Student: The target is UPF0250 protein HKO88_09215 from a Xanthomonadales bacterium: MASVNPPKNTQNEQETLFEFPCKFPVKAMGRDEKSLEALVTGIVLRHAELWMDEPVTTIPSSSGTYLSVTVTIEATSKPQLDRIYQDLTDCEQVLIAL

The starting nanobody, numbered sequentially like the target, is: QVQLVESGGGLVQAGGSLRLSCAASGSTSGVLIEGWYRQAPGKQRELVATIAIFGKTDYADSVKGRFTISRDNAKNTVYLQMNSLKPEDTAVYYCRHVKEEGGRLIDYWGQGTQVTVSS

This is the structural model for those sequences.
């Protein structure tokens, strides 16, 4: 596959590259369903490793219905993060990825 | 703080339409999800529709294709357009905001507005 791109603007890459590797909390929210934590965790860990084996955490909304899942990773590059967030955004059960 | 005021409910014949409005007073900073729930007498409150901060929508199966959620950011108002109404849509409809405050997810609810669909 050949791709013709204009000259790359490296400003965003420079803003992120000087801080890698780093501890990065990936957050995703969706309905509070049995599968949400496993889905989010599976997506994130396809591309990254947990930061120091920190456990995946969850916070439900105060009235229920929604769950925020945090997977804290060792982020190694901006393209890695972009792949994670693209996959989270593509997941039907994920309403918000932060 | 957010205060939510619903309007637009009422009595309508089956097959008709209503548009519910949820006006928010206060700051929308930190609001992640806005939505509509409903509760019929003797039943649990159930999700009808939500719209997330980045635009992703979610609908109960029973209302898909008939109801549309939308947001007017300039007016801090969320709408529920309800078409092809059925008697089983009769319920009190509640607006909900889910807001992130201090690392927690806090819910705000409106007072509810009655929708009655006659056959």

How does it sit?

Tutor: Every structure and outcome here is a computed prediction, not a measurement. The binder's CDR1 and CDR2 cover target strand residues Met29, Leu95, Ile96 and Leu98, while CDR3 lies along the target's Ser61 to Tyr66 stretch. Binder Asp58 and Glu100 form salt bridges with target Arg31 and Lys27, respectively. Each round is compared with the parent, the best design so far.

Student: Would swapping the parent for the CDR2 variant Phe54Gly improve our hit?

Tutor: No, it's predicted to be a lateral change. Phe54 rests against target Ile96 and Leu98, and glycine gives that up, so this hydrophobic contact seems dispensable.

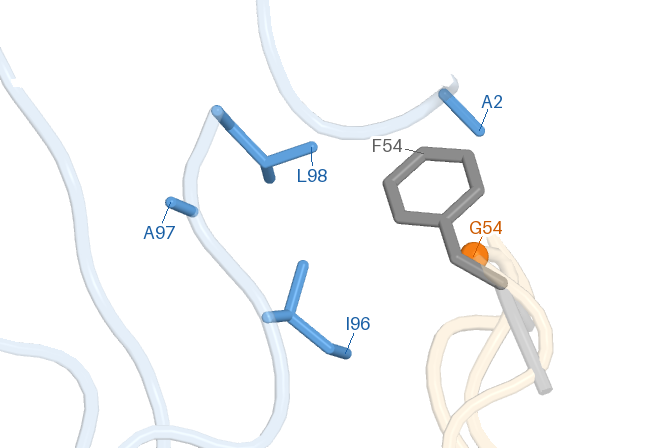
Phe54Gly beside target Ile96 and Leu98, with the old side chain gray, the new one orange and target residues blue. Each close-up shows one of several predicted models, with close polar atoms joined by dashes; the description keeps to bonds found in a majority of the models.

Student: Do Lys56Phe in CDR2, with Arg96Ile and Gly103Arg in CDR3, reduce affinity?

Tutor: Yes, predicted affinity falls, and no reliable pose emerges. In the parent, Lys56 hydrogen-bonds to the backbone of target Cys91 and Val94, Arg96 bonds to target Ser61, Gly64 and Thr65, and Gly103 grazes target Ile59. Phenylalanine and isoleucine side chains cannot make those bonds, but no single substitution can be blamed.

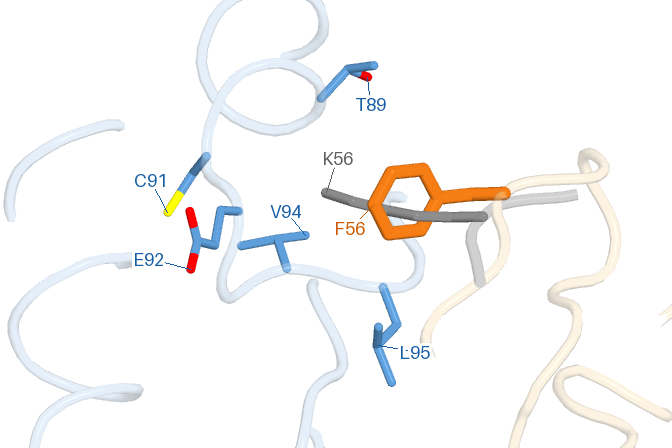
Lys56Phe near target Cys91, Val94 and Leu95.

Student: Does Asp107Glu in CDR3 give better affinity than the parent has?

Tutor: No, poorer predicted affinity, with an uncertain pose. Asp107 hydrogen-bonds to target Ser62 and Ser63 through both backbone and side chain. Glutamate keeps the charge but is longer, suggesting that reach matters here.

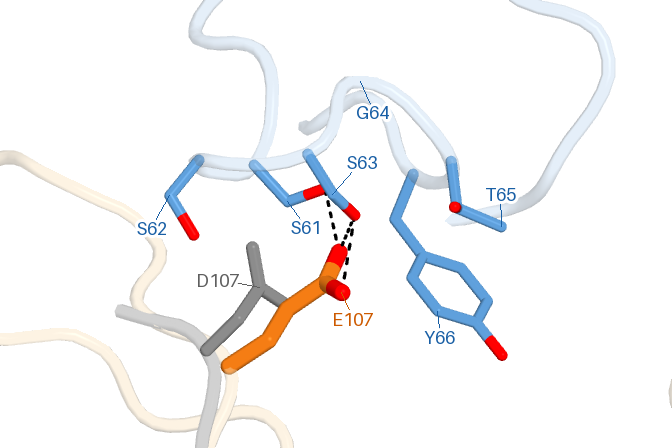
Asp107Glu at the target loop around Ser62 and Ser63.

Student: Would Thr28Ile in CDR1 improve our hit?

Tutor: No, the prediction is level. Neither side chain makes lasting contact with the target.

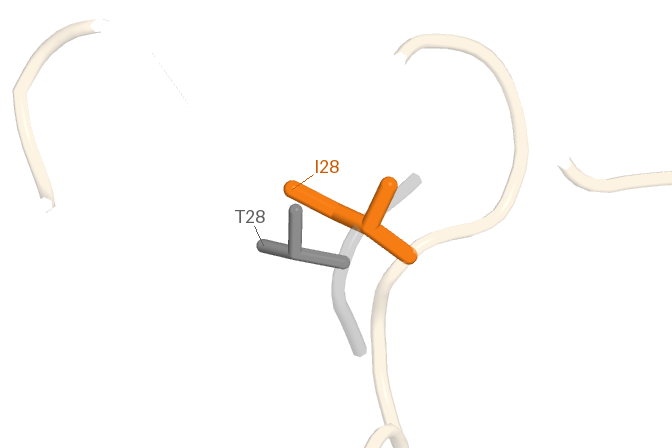
Thr28Ile, with no target residue near enough to draw.

Student: Does Val98Leu in CDR3 reduce affinity?

Tutor: No, it leaves predicted affinity about as it is. Both hydrophobic side chains lean on target Tyr66. Binder Arg96 gains a bond to target Ser63, while binder Tyr37 loses its bond to Tyr66 and some hydrophobic packing goes, so the changes may offset.

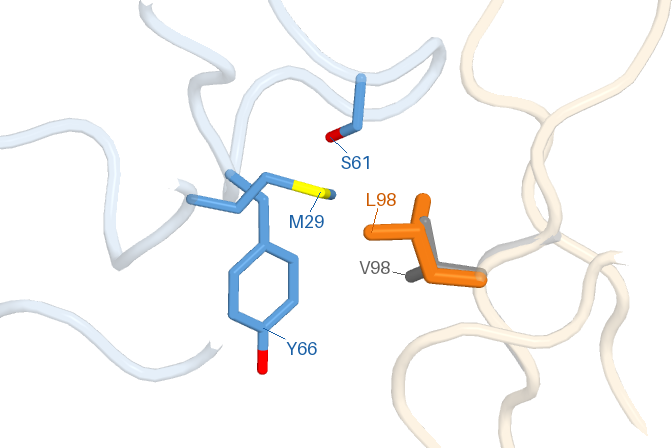
Val98Leu near target Met29, Ser61 and Tyr66.

Student: Do Asp58Thr in CDR2, with Lys99Arg and Leu105Asp in CDR3, give better affinity?

Tutor: No, far poorer predicted affinity, and no dependable pose. Threonine cannot keep Asp58's salt bridge to target Arg31. Aspartate puts a charge where Leu105 nestles against target Met29 and Ser61. Either could hurt, whereas Lys99 has no stable contact to lose.

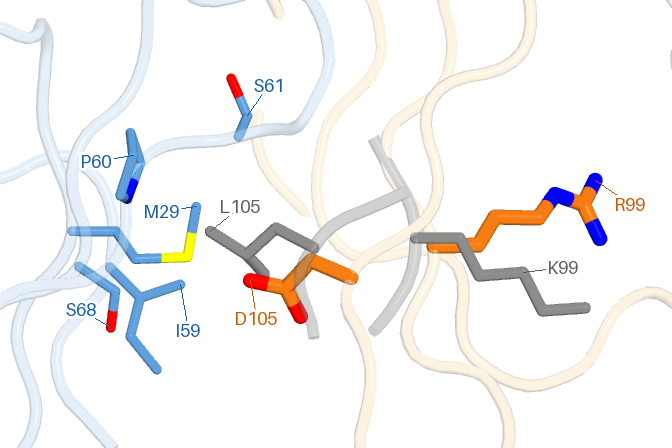
Leu105Asp and Lys99Arg, overlaid on the parent's pose, with target Met29, Pro60 and Ser61.

Student: Would Asp107Gly improve our hit?

Tutor: No, it's a large predicted setback, with no convincing pose. Glycine removes the carboxylate that engages the target's serine loop and may also loosen CDR3.

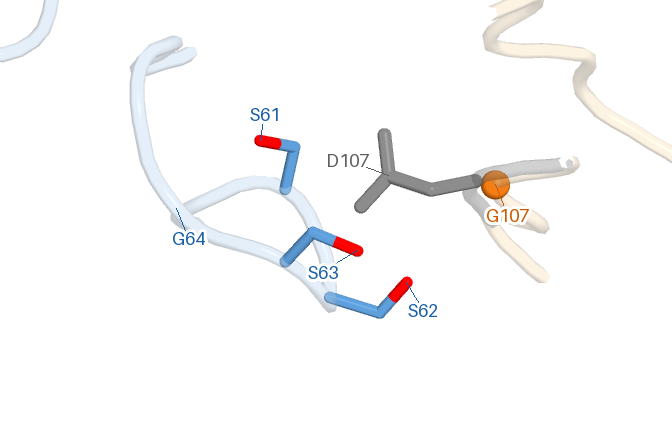
Asp107Gly, overlaid on the parent's pose, beside target Ser62 and Ser63.

Student: Do Phe54Thr, Asp58Ala and Asp107Asn reduce affinity?

Tutor: Yes, predicted affinity drops sharply and the pose is unresolved. Losing Phe54 was tolerated earlier, so suspicion falls on the lost charges facing target Arg31 and the serine loop. Asparagine matches aspartate in size, but this combination cannot show whether it would suffice.

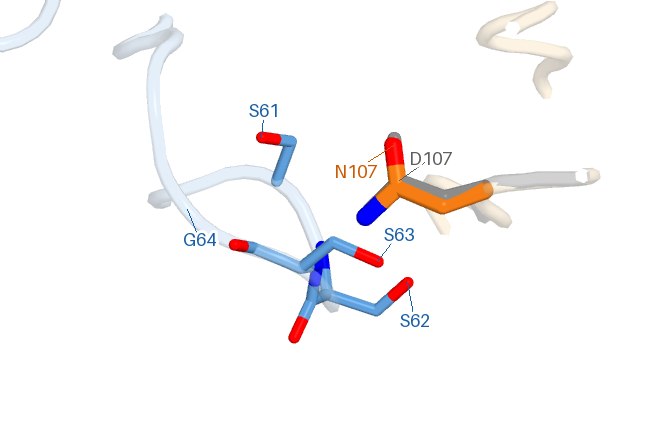
Asp107Asn, overlaid on the parent's pose, beside target Ser62 and Ser63.

Student: Do Ser29Phe in CDR1, Phe54Gly and Arg96Tyr give better affinity?

Tutor: Yes, far better predicted affinity, and this variant becomes the parent. Binder Tyr96 gives up arginine's hydrogen bonds but still packs against target Tyr66. Binder Tyr37 shifts its bond from Tyr66 to target Thr65, and binder Thr50 now bonds to Tyr66. Pairing aromatic rings is a plausible benefit, since Phe29 and Gly54 make no sustained target contact, but Arg96Tyr is not isolated.

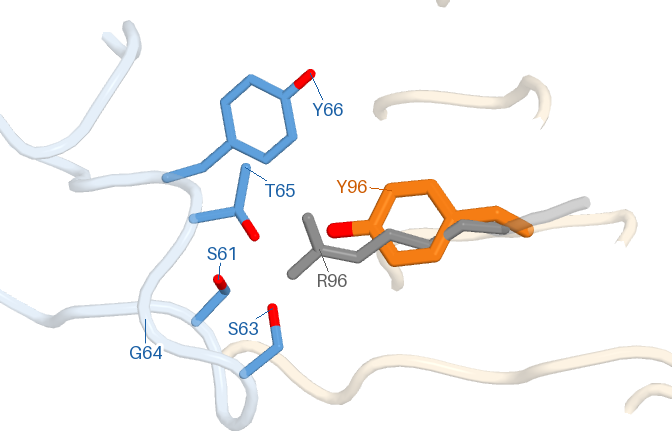
Arg96Tyr near target Ser61, Thr65 and Tyr66.

Student: Would Leu32Met and Ile33Lys in CDR1, with Leu105Tyr, improve our hit?

Tutor: No, they bring a large predicted setback and no trustworthy pose. Leu32 and Leu105 flank target Met29, while Ile33 meets target Tyr66 and Ile96. Lysine's charge may suit that hydrophobic surface poorly, or tyrosine may crowd it.

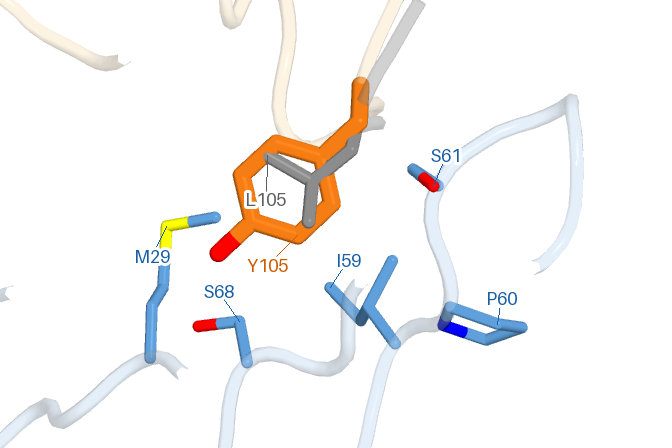
Leu105Tyr, overlaid on the parent's pose, near target Met29, Pro60 and Ser61.

Student: Do Thr50Ile and Ala52Ile in CDR2, with Ile106Thr in CDR3, reduce affinity?

Tutor: Yes, predicted affinity falls steeply. Ile50 loses threonine's bond to target Tyr66 and hardly reaches it. Ile52 meets target Leu95 and Ile96 as alanine does, and position 106 still just brushes target Ser62. Binder Lys56 loses backbone bonds to target Thr89 and Cys91, and binder Tyr37 its bond to Thr65. Perhaps the added bulk displaces CDR2.

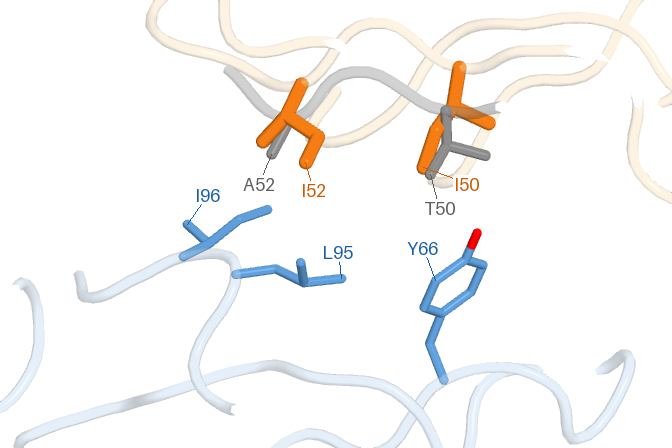
Ala52Ile and Thr50Ile near target Tyr66, Leu95 and Ile96.

Student: Does Thr50Gly give better affinity?

Tutor: Yes, better predicted affinity, so it joins the parent. Glycine also forfeits the bond to target Tyr66, but binder Tyr96 now makes one. Removing the side chain may let the tyrosines settle together. It also suggests that losing Thr50's bond does not by itself explain the previous round.

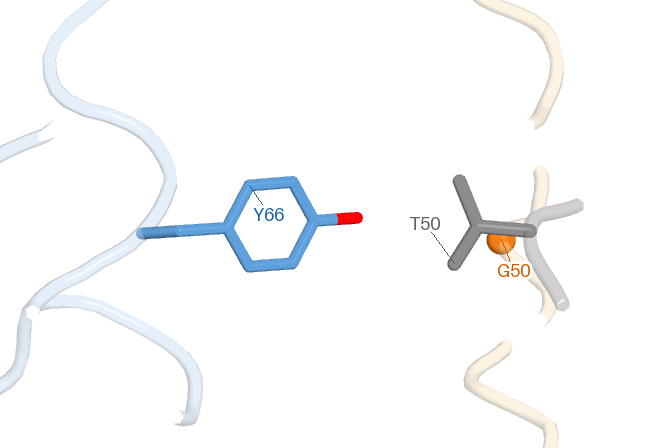
Thr50Gly beside target Tyr66.

Student: Would Tyr59His in CDR2, with Gly103Leu and Asp107Tyr, improve our hit?

Tutor: No, it's a predicted setback. His59 loses the backbone bond to target Arg31, and Leu103, like glycine, only skims target Ile59. Tyr107 bonds to target Ser61, Ser63 and Thr65 and reaches Tyr66, but lacks aspartate's backbone bond to Ser62. Broader contact need not mean a better fit, though the substitutions cannot be separated.

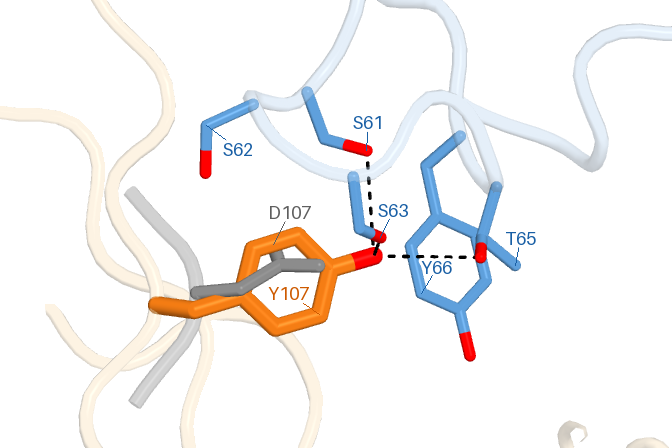
Asp107Tyr among target Ser61, Ser62, Ser63, Thr65 and Tyr66.

Student: Does Asp107Pro reduce affinity?

Tutor: Yes, greatly in the prediction, leaving no credible pose. Proline has neither a carboxylate nor a backbone NH, so it probably cannot reproduce the bonds to target Ser62 and Ser63.

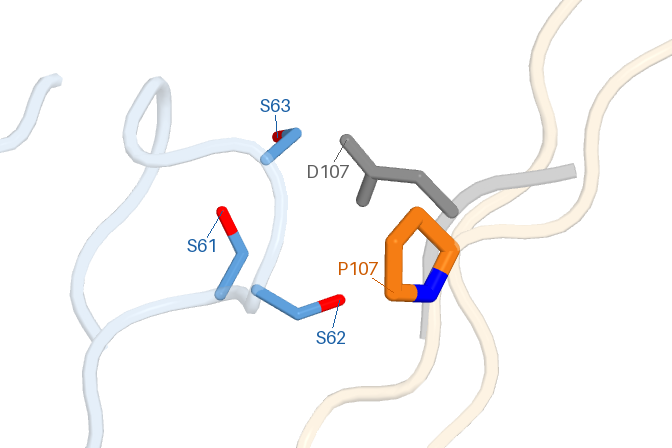
Asp107Pro beside target Ser61, Ser62 and Ser63.

Student: Does Leu105Ile give better affinity?

Tutor: No, about equal predicted affinity. Isoleucine keeps the packing against target Met29 and Ser61 and the backbone pairing with Ser62, trading target Pro60 for Ile59. Either aliphatic shape seems to fit.

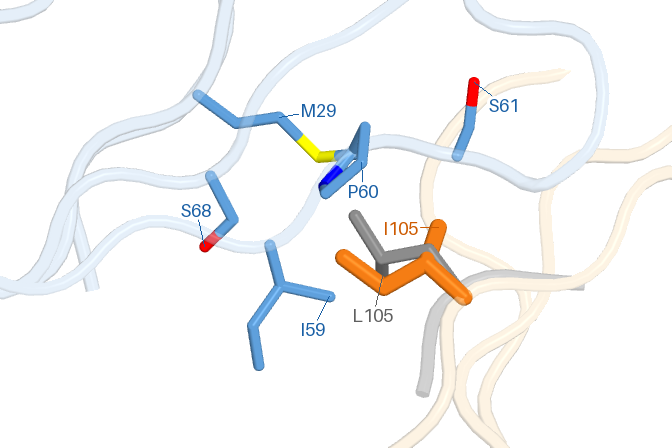
Leu105Ile near target Met29, Ile59, Pro60 and Ser61.

Student: Would Gly54Phe improve our hit?

Tutor: No, it's another predicted lateral change. The restored ring covers target Ile96 and Leu98 again to no clear benefit. That points to Ser29Phe, Arg96Tyr or both as the source of their round's gain.

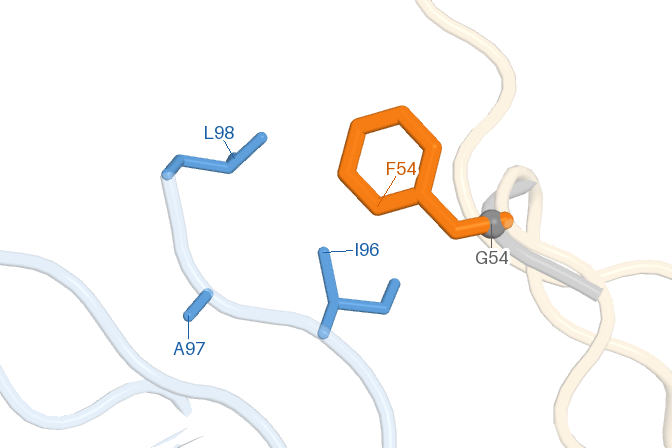
Gly54Phe near target Ile96, Ala97 and Leu98.

Student: Do Gly50Lys, Tyr59Ala and Val98Ile reduce affinity?

Tutor: Yes, predicted affinity falls a long way, with no settled pose. Lysine puts length and charge where glycine leaves room beside target Tyr66. Alanine removes the ring from the residue whose backbone bonds to target Arg31, and isoleucine enlarges Val98's side chain against Tyr66. I suspect the lysine, without proof.

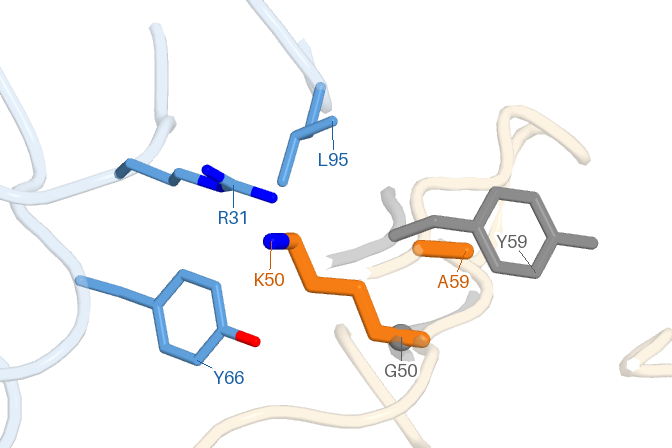
Gly50Lys and Tyr59Ala near target Arg31, Tyr66 and Leu95.

Student: Does Asp107Trp give better affinity?

Tutor: No, far poorer predicted affinity. Tryptophan spreads over target Ser61, Ser63, Thr65 and Tyr66 but makes none of aspartate's hydrogen bonds, and binder Leu105 loses its backbone pairing with target Ser62. Bulk appears to be no replacement for that polar fit.

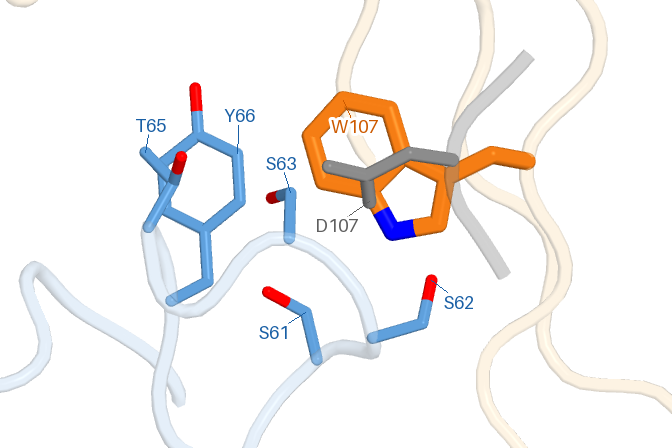
Asp107Trp among target Ser61, Ser62, Ser63, Thr65 and Tyr66.

Student: Which design is best overall?

Tutor: The one carrying Ser29Phe, Thr50Gly, Phe54Gly and Arg96Tyr. It is predicted to bind far better than the start, with moderate confidence in the interface: QVQLVESGGGLVQAGGSLRLSCAASGSTFGVLIEGWYRQAPGKQRELVAGIAIGGKTDYADSVKGRFTISRDNAKNTVYLQMNSLKPEDTAVYYCYHVKEEGGRLIDYWGQGTQVTVSS

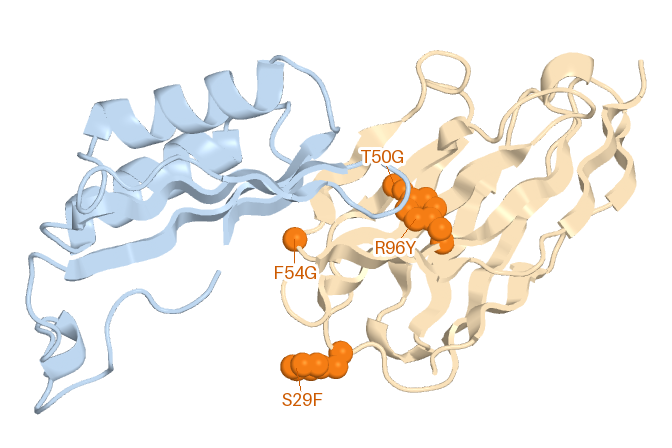
The whole final complex, with the target pale blue, the binder pale orange and side chains that differ from the start as orange spheres.

Student: What does this target want from a binder?

Tutor: Most clearly, the predictions favor binder Asp107, short and acidic, against target Ser62 and Ser63. Around target Tyr66 they favor binder Tyr96, room left by Gly50, and valine or leucine at 98. Binder position 105 suits leucine or isoleucine, packed against target Met29 with its backbone paired to Ser62.

With weaker evidence, from combined substitutions, they favor keeping binder Leu32, Ile33 and a small Ala52 on the hydrophobic strands, Lys56 against the target backbone around Cys91, and Asp58 and Tyr59 at target Arg31. Binder Glu100's salt bridge to target Lys27 persists but is untested, and positions 28 and 54 look tolerant. The predictions argue against replacing Asp107 and, more tentatively, against adding bulk at 50 and 52 or charge on the hydrophobic surface.